# Editing a nanobody against 4a-hydroxytetrahydrobiopterin dehydratase

The target is the enzyme 4a-hydroxytetrahydrobiopterin dehydratase from Flavobacteriales.

Target sequence: MNDWIIIKNRLVKEFIFKDFMESVKFINQVAEEAELLNHHPTLINTYNKVKVELWTHTVDEITELDYLLKEKIEKINSSLSK

The site is mostly helical. The target presents nonpolar Leu36, Leu37, Leu65 and Leu68 alongside Tyr67, acidic Glu33, Glu35, Glu64 and Glu71, and basic Lys72 and Lys75. Its loops add Asn38, His39, His40, His57 and Thr58.

The binder is a 123-residue nanobody, whose framework carries the loops CDR1, CDR2 and CDR3.

Starting sequence: DVQLVESGGGLVQAGGSLRLSCAASGFTSGIIIMYWGRQAPGKGREWVSGIDINRGSTYYASSVKGRFTISRDNAKNTLYLQMNNLKPEDTALYYCATFEVLRDSPDGPRHYWGQGTQVTVSS

Predicted starting complex, target first:
Amino acid sequence: MNDWIIIKNRLVKEFIFKDFMESVKFINQVAEEAELLNHHPTLINTYNKVKVELWTHTVDEITELDYLLKEKIEKINSSLSK
Amino acid sequence: DVQLVESGGGLVQAGGSLRLSCAASGFTSGIIIMYWGRQAPGKGREWVSGIDINRGSTYYASSVKGRFTISRDNAKNTLYLQMNNLKPEDTALYYCATFEVLRDSPDGPRHYWGQGTQVTVSS
């Protein structure tokens, strides 16, 4: 089961898509949410895989804002998996 | 100026329901996200549910999905949390929170918390 894990005080999950273009679409939608919140994840893309890391750098920990962004990202992923 | 006021907490038996309210006022910019968190005795804070003001999208922690419903009254800028089928594990101080996005600020969004309202679920 691919779920979020906590590594070095970061929420981390890798998402796998059909192809590179779907991974880029996911990245763009995540970026739109991040800009609206003025809160940005670490995104690492390799082909159809996107690794997402969430943390609040001003306090060097996971905050409620990171959990909120996590749920927004999960909704984006669910809409794309249809 | 910025004020978040929770109400509606209390003592309820397991299986019962409560409706929490949170009034938000004093913001100079648009509120984009409002959410509920909770803190049980001896535990860290847990995010419960959130709503995206502009899109109306709702979000739930897995522990409450299907039992809790978040909603808001746009005219009153008031957030609600309908809590059904309450369990002893739901016992906590419930607080309303929001953040104000300052788009030209490198420090990220500004966070505001209320003082909370106590919910106690007896078995």

Numbering is sequential along each chain and follows no antibody scheme. All structures and binding outcomes here come from a predictive model, not from experiment. Each variant is made from, and compared with, the best design so far, called the template.

## p.Phe99Met

With p.Phe99Met in place, the binder is predicted to hold the target more loosely. In the template, CDR3 Phe99 rests against target Leu37, Leu65 and Leu68, whereas the variant cannot be placed reliably. Methionine is also nonpolar, but its flexible chain probably substitutes poorly for a broad, rigid ring. Phe99 stays.

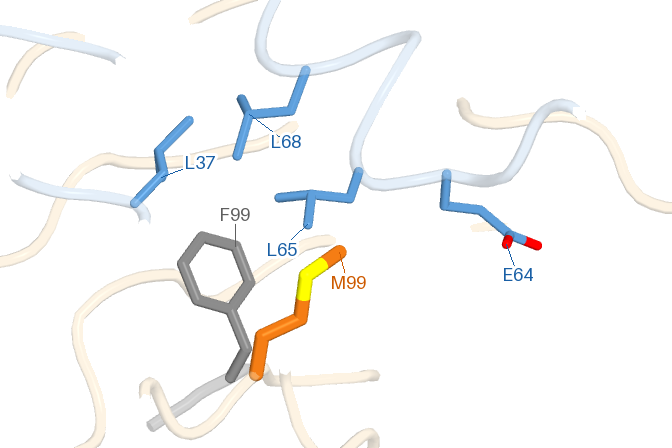
The p.Phe99Met edit, with the old side chain in gray, the new one in orange and target Leu37, Glu64, Leu65 and Leu68 in blue. Throughout, dashed lines are the polar contacts of just the one model drawn; the discussion ignores those that don't recur across predictions.

## p.His111Phe

When p.His111Phe is modeled, the complex is stabilized. Both side chains at this CDR3 position contact target Leu65, and the less polar phenyl ring plausibly suits a leucine better. Elsewhere, binder Trp113 gains a hydrogen bond to target Glu64, while binder Ser105 loses its backbone hydrogen bond to target Asn38. This variant becomes the template.

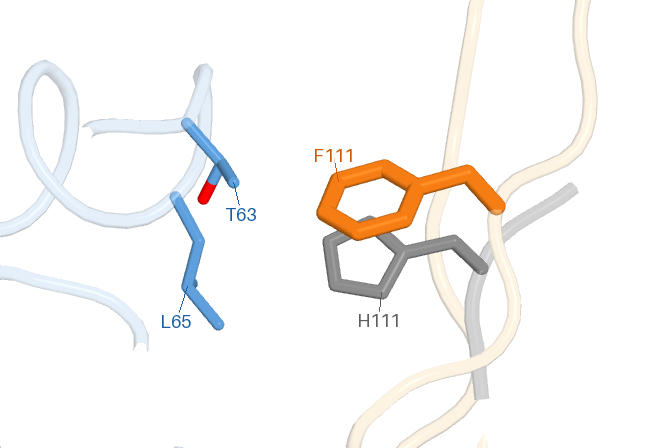
The p.His111Phe edit beside target Thr63 and Leu65.

## p.Tyr59Gln

The p.Tyr59Gln substitution sharply reduces predicted affinity. The binder's Tyr59, in CDR2, lies across target Glu71, Lys72 and Lys75 and hydrogen-bonds to Lys72. The variant has no dependable bound arrangement. Glutamine can form hydrogen bonds, so the likelier deficit is the flat surface that tyrosine offers to the carbon chains of these charged residues. The template is unchanged.

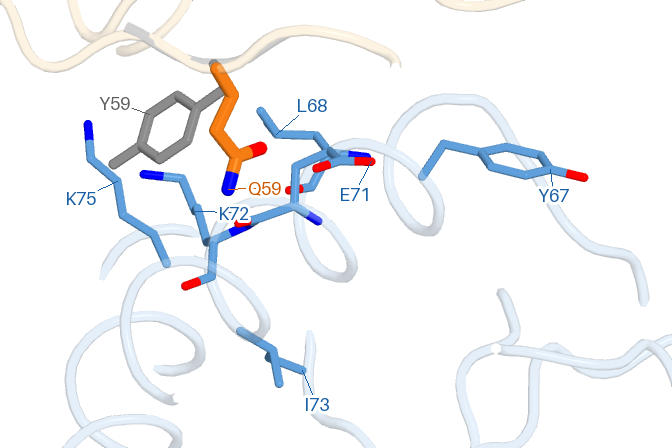
The p.Tyr59Gln variant laid onto the template's pose, near target Glu71, Lys72 and Lys75.

## p.Val101Leu

For p.Val101Leu, the model reports severely impaired binding. The binder's Val101, in CDR3, touches target Leu37, but with leucine there the geometry of the complex becomes uncertain. The longer side chain may not fit the available space. Valine is retained.

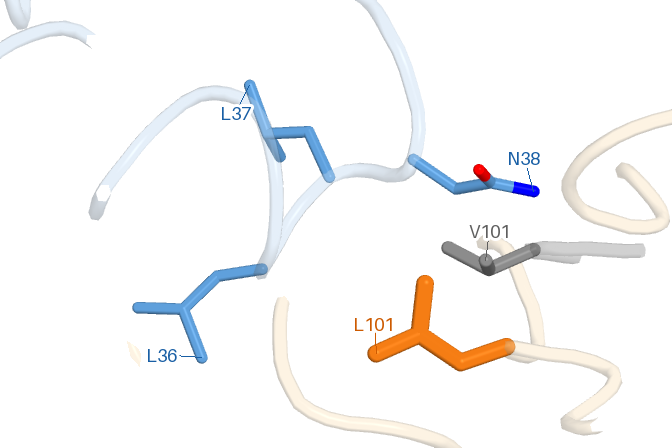
The p.Val101Leu edit with target Leu36, Leu37 and Asn38.

## p.Arg55Asn

As far as predicted binding goes, p.Arg55Asn is highly detrimental. The binder's Arg55, in CDR2, forms a salt bridge with target Glu33, although it also sits near the like charge of target Lys72. The model finds no convincing placement for the variant. Short, neutral asparagine cannot make that bridge, which probably outweighs any relief from repulsion. The edit is dropped.

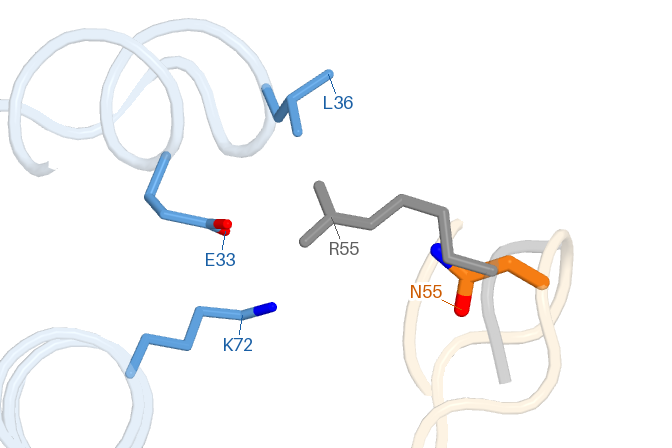
The p.Arg55Asn edit with target Glu33, Leu36 and Lys72.

## p.Ser29Asp

Placed in the template, p.Ser29Asp leaves computed binding about where it was. Neither residue at this CDR1 position keeps a steady contact with the target, which may be why the added charge matters little. Binder Asp107 gains a backbone hydrogen bond to target Thr58, without evident benefit. The template keeps serine.

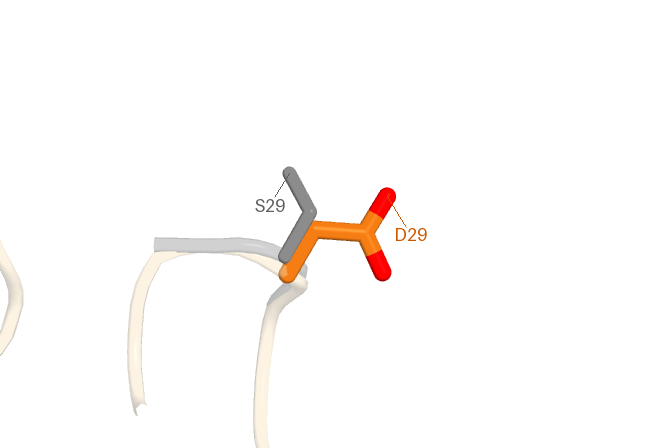
The p.Ser29Asp edit, with no target residue close enough to draw.

## p.Val101Ile

Once p.Val101Ile is introduced, the binder is expected to grip the target more loosely. Isoleucine contacts target Leu37 just as valine does, so the contacts do not explain the decline. Its extra carbon may crowd this part of CDR3. Valine stays.

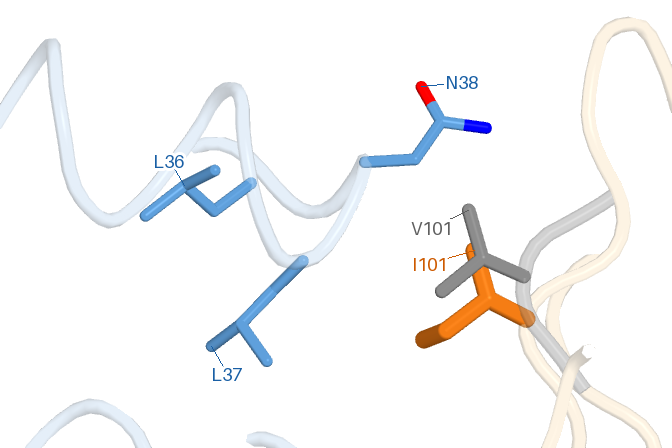
The p.Val101Ile edit beside target Leu36, Leu37 and Asn38.

## p.Arg55His

Modeling p.Arg55His gives a destabilized complex. The CDR2 salt bridge to target Glu33 disappears, and histidine makes no lasting contact in its place. Being shorter and mostly uncharged at neutral pH, it appears to share asparagine's lack of reach and charge. Arginine is kept.

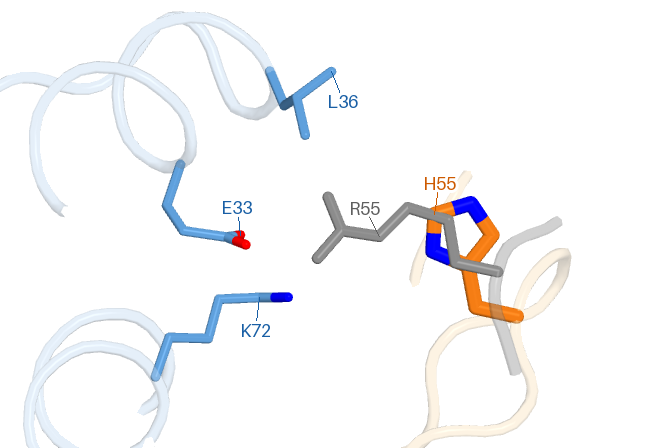
The p.Arg55His edit near target Glu33, Leu36 and Lys72.

## p.Tyr35Gly

The p.Tyr35Gly substitution greatly lowers computed affinity. The binder's Tyr35, in CDR1, both leans on target Glu64 and hydrogen-bonds to it, while the variant yields no trustworthy complex. Glycine removes the whole side chain and may also loosen the backbone, so these effects cannot be separated. The edit is not carried forward.

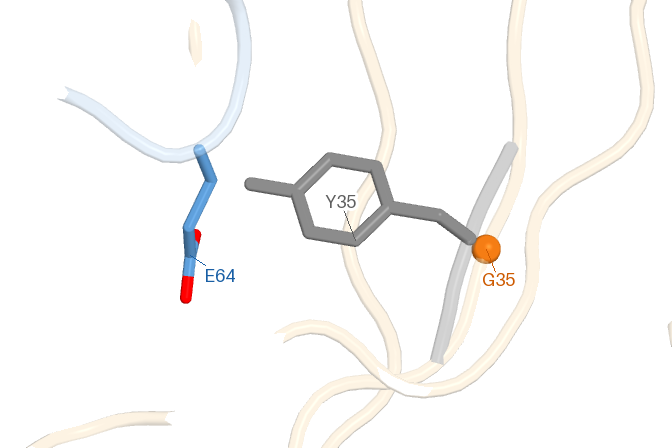
The p.Tyr35Gly variant laid onto the template's pose, with target Glu64.

## p.Ile33Val

For p.Ile33Val, the model reports improved binding. Isoleucine at this CDR1 position touches target Leu37 and Leu68, whereas valine reaches only Leu68. A lost contact does not itself explain a gain, though the smaller side chain may let its neighbors settle more comfortably. The edit joins p.His111Phe in the template.

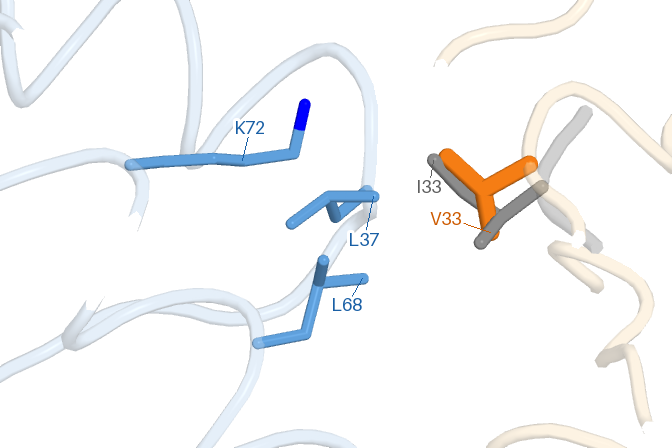
The p.Ile33Val edit with target Leu37, Leu68 and Lys72.

## p.Phe111Ile

In terms of predicted binding, p.Phe111Ile is strongly detrimental. The binder's Phe111 sits against target Leu65, and the isoleucine variant cannot be positioned with confidence. Taken with the histidine comparison, this suggests that the CDR3 position needs a flat ring, preferably a nonpolar one. Phenylalanine remains.

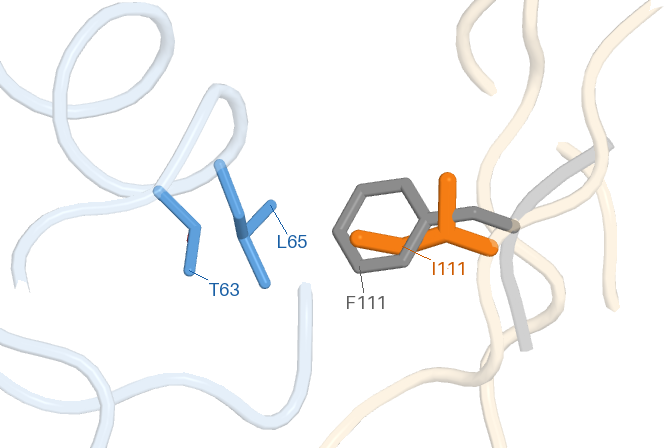
The p.Phe111Ile edit near target Thr63 and Leu65.

## p.Phe99Ile

Introduced into the template, p.Phe99Ile shifts modeled binding unfavorably. The CDR3 phenylalanine spans target Leu37, Leu65 and Leu68, but isoleucine keeps only Leu65. As with methionine, nonpolar character seems insufficient without the ring's breadth. The template stands.

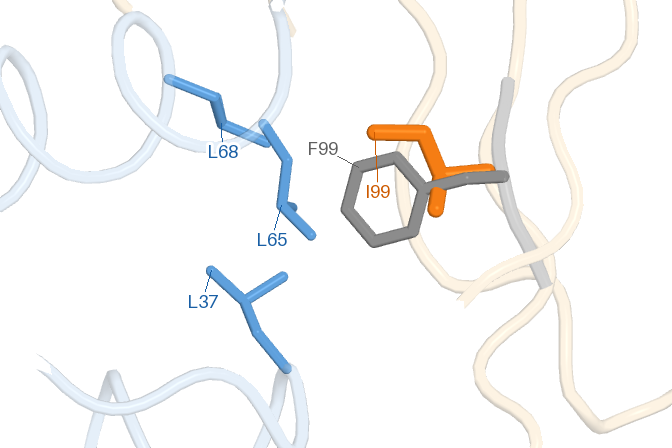
The p.Phe99Ile edit with target Leu37, Leu65 and Leu68.

## p.Val101Phe

With p.Val101Phe, the binder is predicted to bind far more loosely. Valine's contact with target Leu37 gives way to a complex too uncertain to interpret. A bulky ring probably exceeds the room at this CDR3 position, in line with leucine and isoleucine. The edit is set aside.

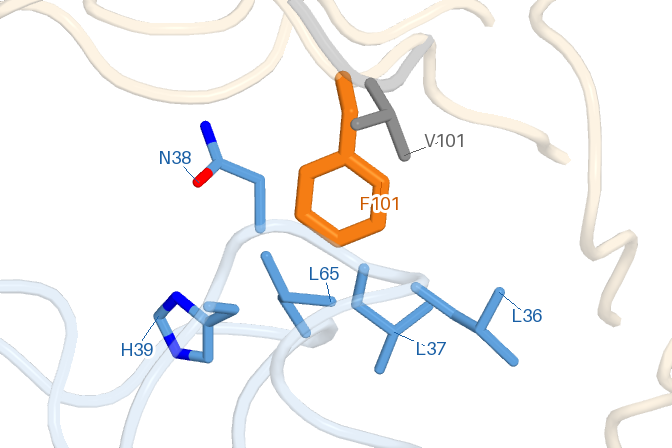
The p.Val101Phe variant laid onto the template's pose, near target Leu36, Leu37, Asn38, His39 and Leu65.

## p.Arg103Trp

When p.Arg103Trp is modeled, the complex is destabilized. The binder's Arg103, in CDR3, hydrogen-bonds to the backbone of target Glu35 and touches target Asn38. Tryptophan lies against target Glu35, Leu36 and Asn38 but lacks that bond. Wider packing apparently fails to repay the lost polar interaction, and arginine stays.

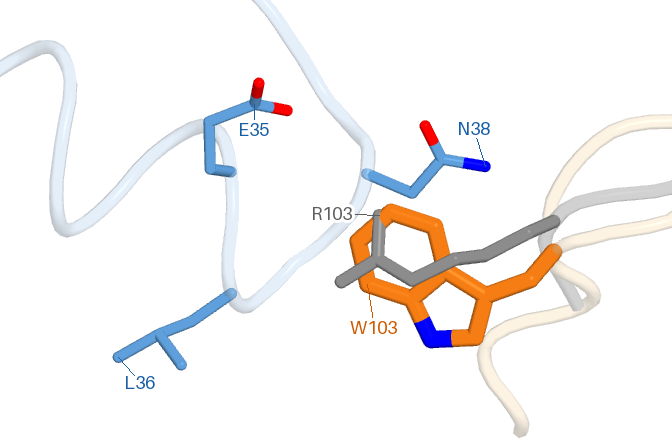
The p.Arg103Trp edit with target Glu35, Leu36 and Asn38.

## p.Leu102Asp

The p.Leu102Asp substitution is roughly neutral for predicted affinity. The CDR3 leucine only grazes target Asn38, while aspartate makes a backbone hydrogen bond to it. Binder Asp107 gains a backbone-to-backbone bond with target Asn38, plus a hydrogen bond and packing with target His57, but binder Arg103 stops touching Asn38. These changes may offset one another, and the edit is not kept.

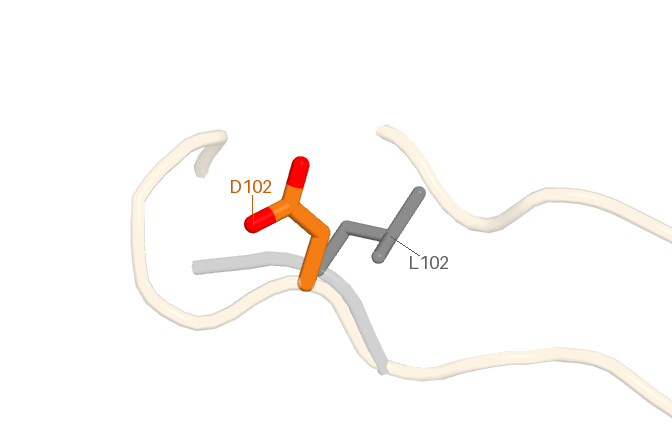
The p.Leu102Asp edit, with no target residue near enough to show.

## p.Pro109His

For p.Pro109His, the model reports stronger binding. Histidine preserves the CDR3 proline's contact with target Leu65 and adds hydrogen bonds to the backbone of target Leu37 and Asn38. Proline cannot donate hydrogen bonds, so these are a plausible source of the gain.

Elsewhere, the binder's framework Trp47 gains contact with target Glu64, and its Lys65 forms a salt bridge with target Glu71. Binder Ser105 recovers its backbone bond to target Asn38, while binder Arg103 loses contact with that residue and binder Trp113 loses its bond to Glu64. This variant becomes the template.

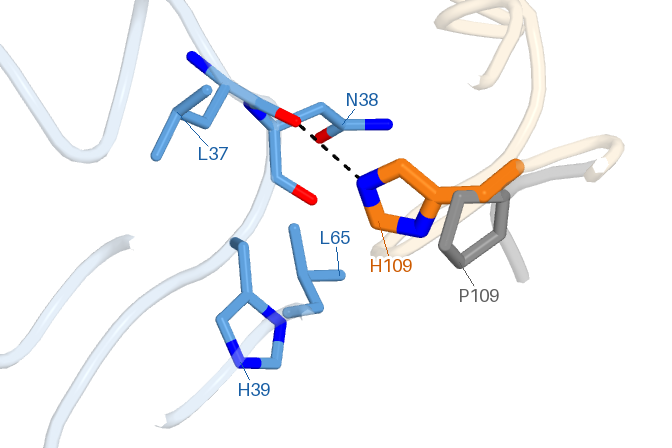
The p.Pro109His edit with target Leu37, Asn38, His39 and Leu65.

## p.Ser105Leu

As far as computed binding goes, p.Ser105Leu is essentially neutral. Either CDR3 residue makes a backbone hydrogen bond to target Asn38, so the side chain probably matters little. Binder Asp107 gains a hydrogen bond to target His39, while binder Lys65 loses its bridge to target Glu71. Serine is retained.

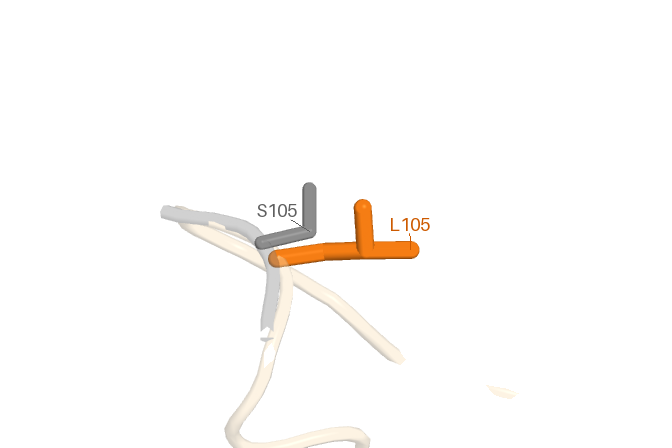
The p.Ser105Leu edit, with no target residue within drawing range.

## p.Val101Thr

Placed in the template, p.Val101Thr leaves predicted binding much as it was. Both CDR3 residues contact target Leu37 and Asn38. Threonine is polar but nearly matches valine's shape, whereas the larger replacements all fare worse, so size appears to matter more than polarity here. The template keeps valine.

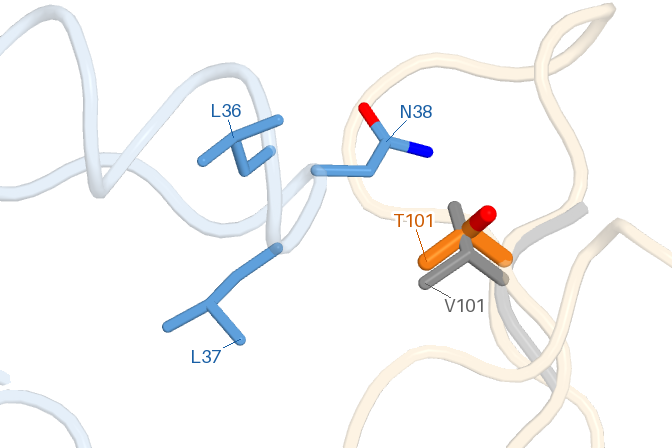
The p.Val101Thr edit near target Leu36, Leu37 and Asn38.

## p.Ile33Val + p.His111Phe + p.Pro109His

The best design overall carries p.Ile33Val + p.His111Phe + p.Pro109His. Its predicted binding is far better than that of the starting design, although confidence in the modeled interface is moderate.

Final sequence: DVQLVESGGGLVQAGGSLRLSCAASGFTSGIIVMYWGRQAPGKGREWVSGIDINRGSTYYASSVKGRFTISRDNAKNTLYLQMNNLKPEDTALYYCATFEVLRDSPDGHRFYWGQGTQVTVSS

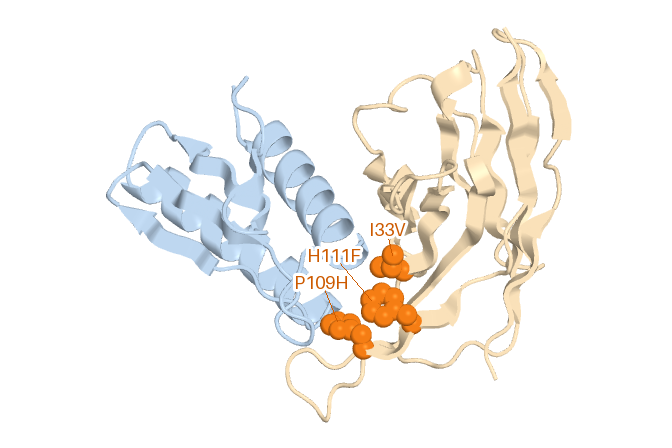
The final complex, with the target in pale blue, the binder in pale orange and side chains that differ from the start as orange spheres.

## What this target wants from a binder

Against target Leu37, Leu65 and Leu68, the predictions favor nonpolar rings at binder positions 99 and 111 and compact side chains elsewhere: valine at 33, and valine or threonine at 101. At binder position 109, they favor histidine, which combines packing with hydrogen bonds to the target's backbone.

For the charged part of the site, they favor binder Tyr35 at target Glu64, binder Tyr59 across target Glu71, Lys72 and Lys75, and binder Arg55 paired with target Glu33. Binder Arg103 supplies bonds to the target's backbone. The binder's Trp47, Asp52 and Tyr95 also line the interface but are untested, while its positions 29, 102 and 105 tolerate the replacements tried.

The predictions argue against enlarging binder residue 101, trading the tested aromatic rings for nonaromatic residues, or giving up the reach and charge of the arginines at 55 and 103.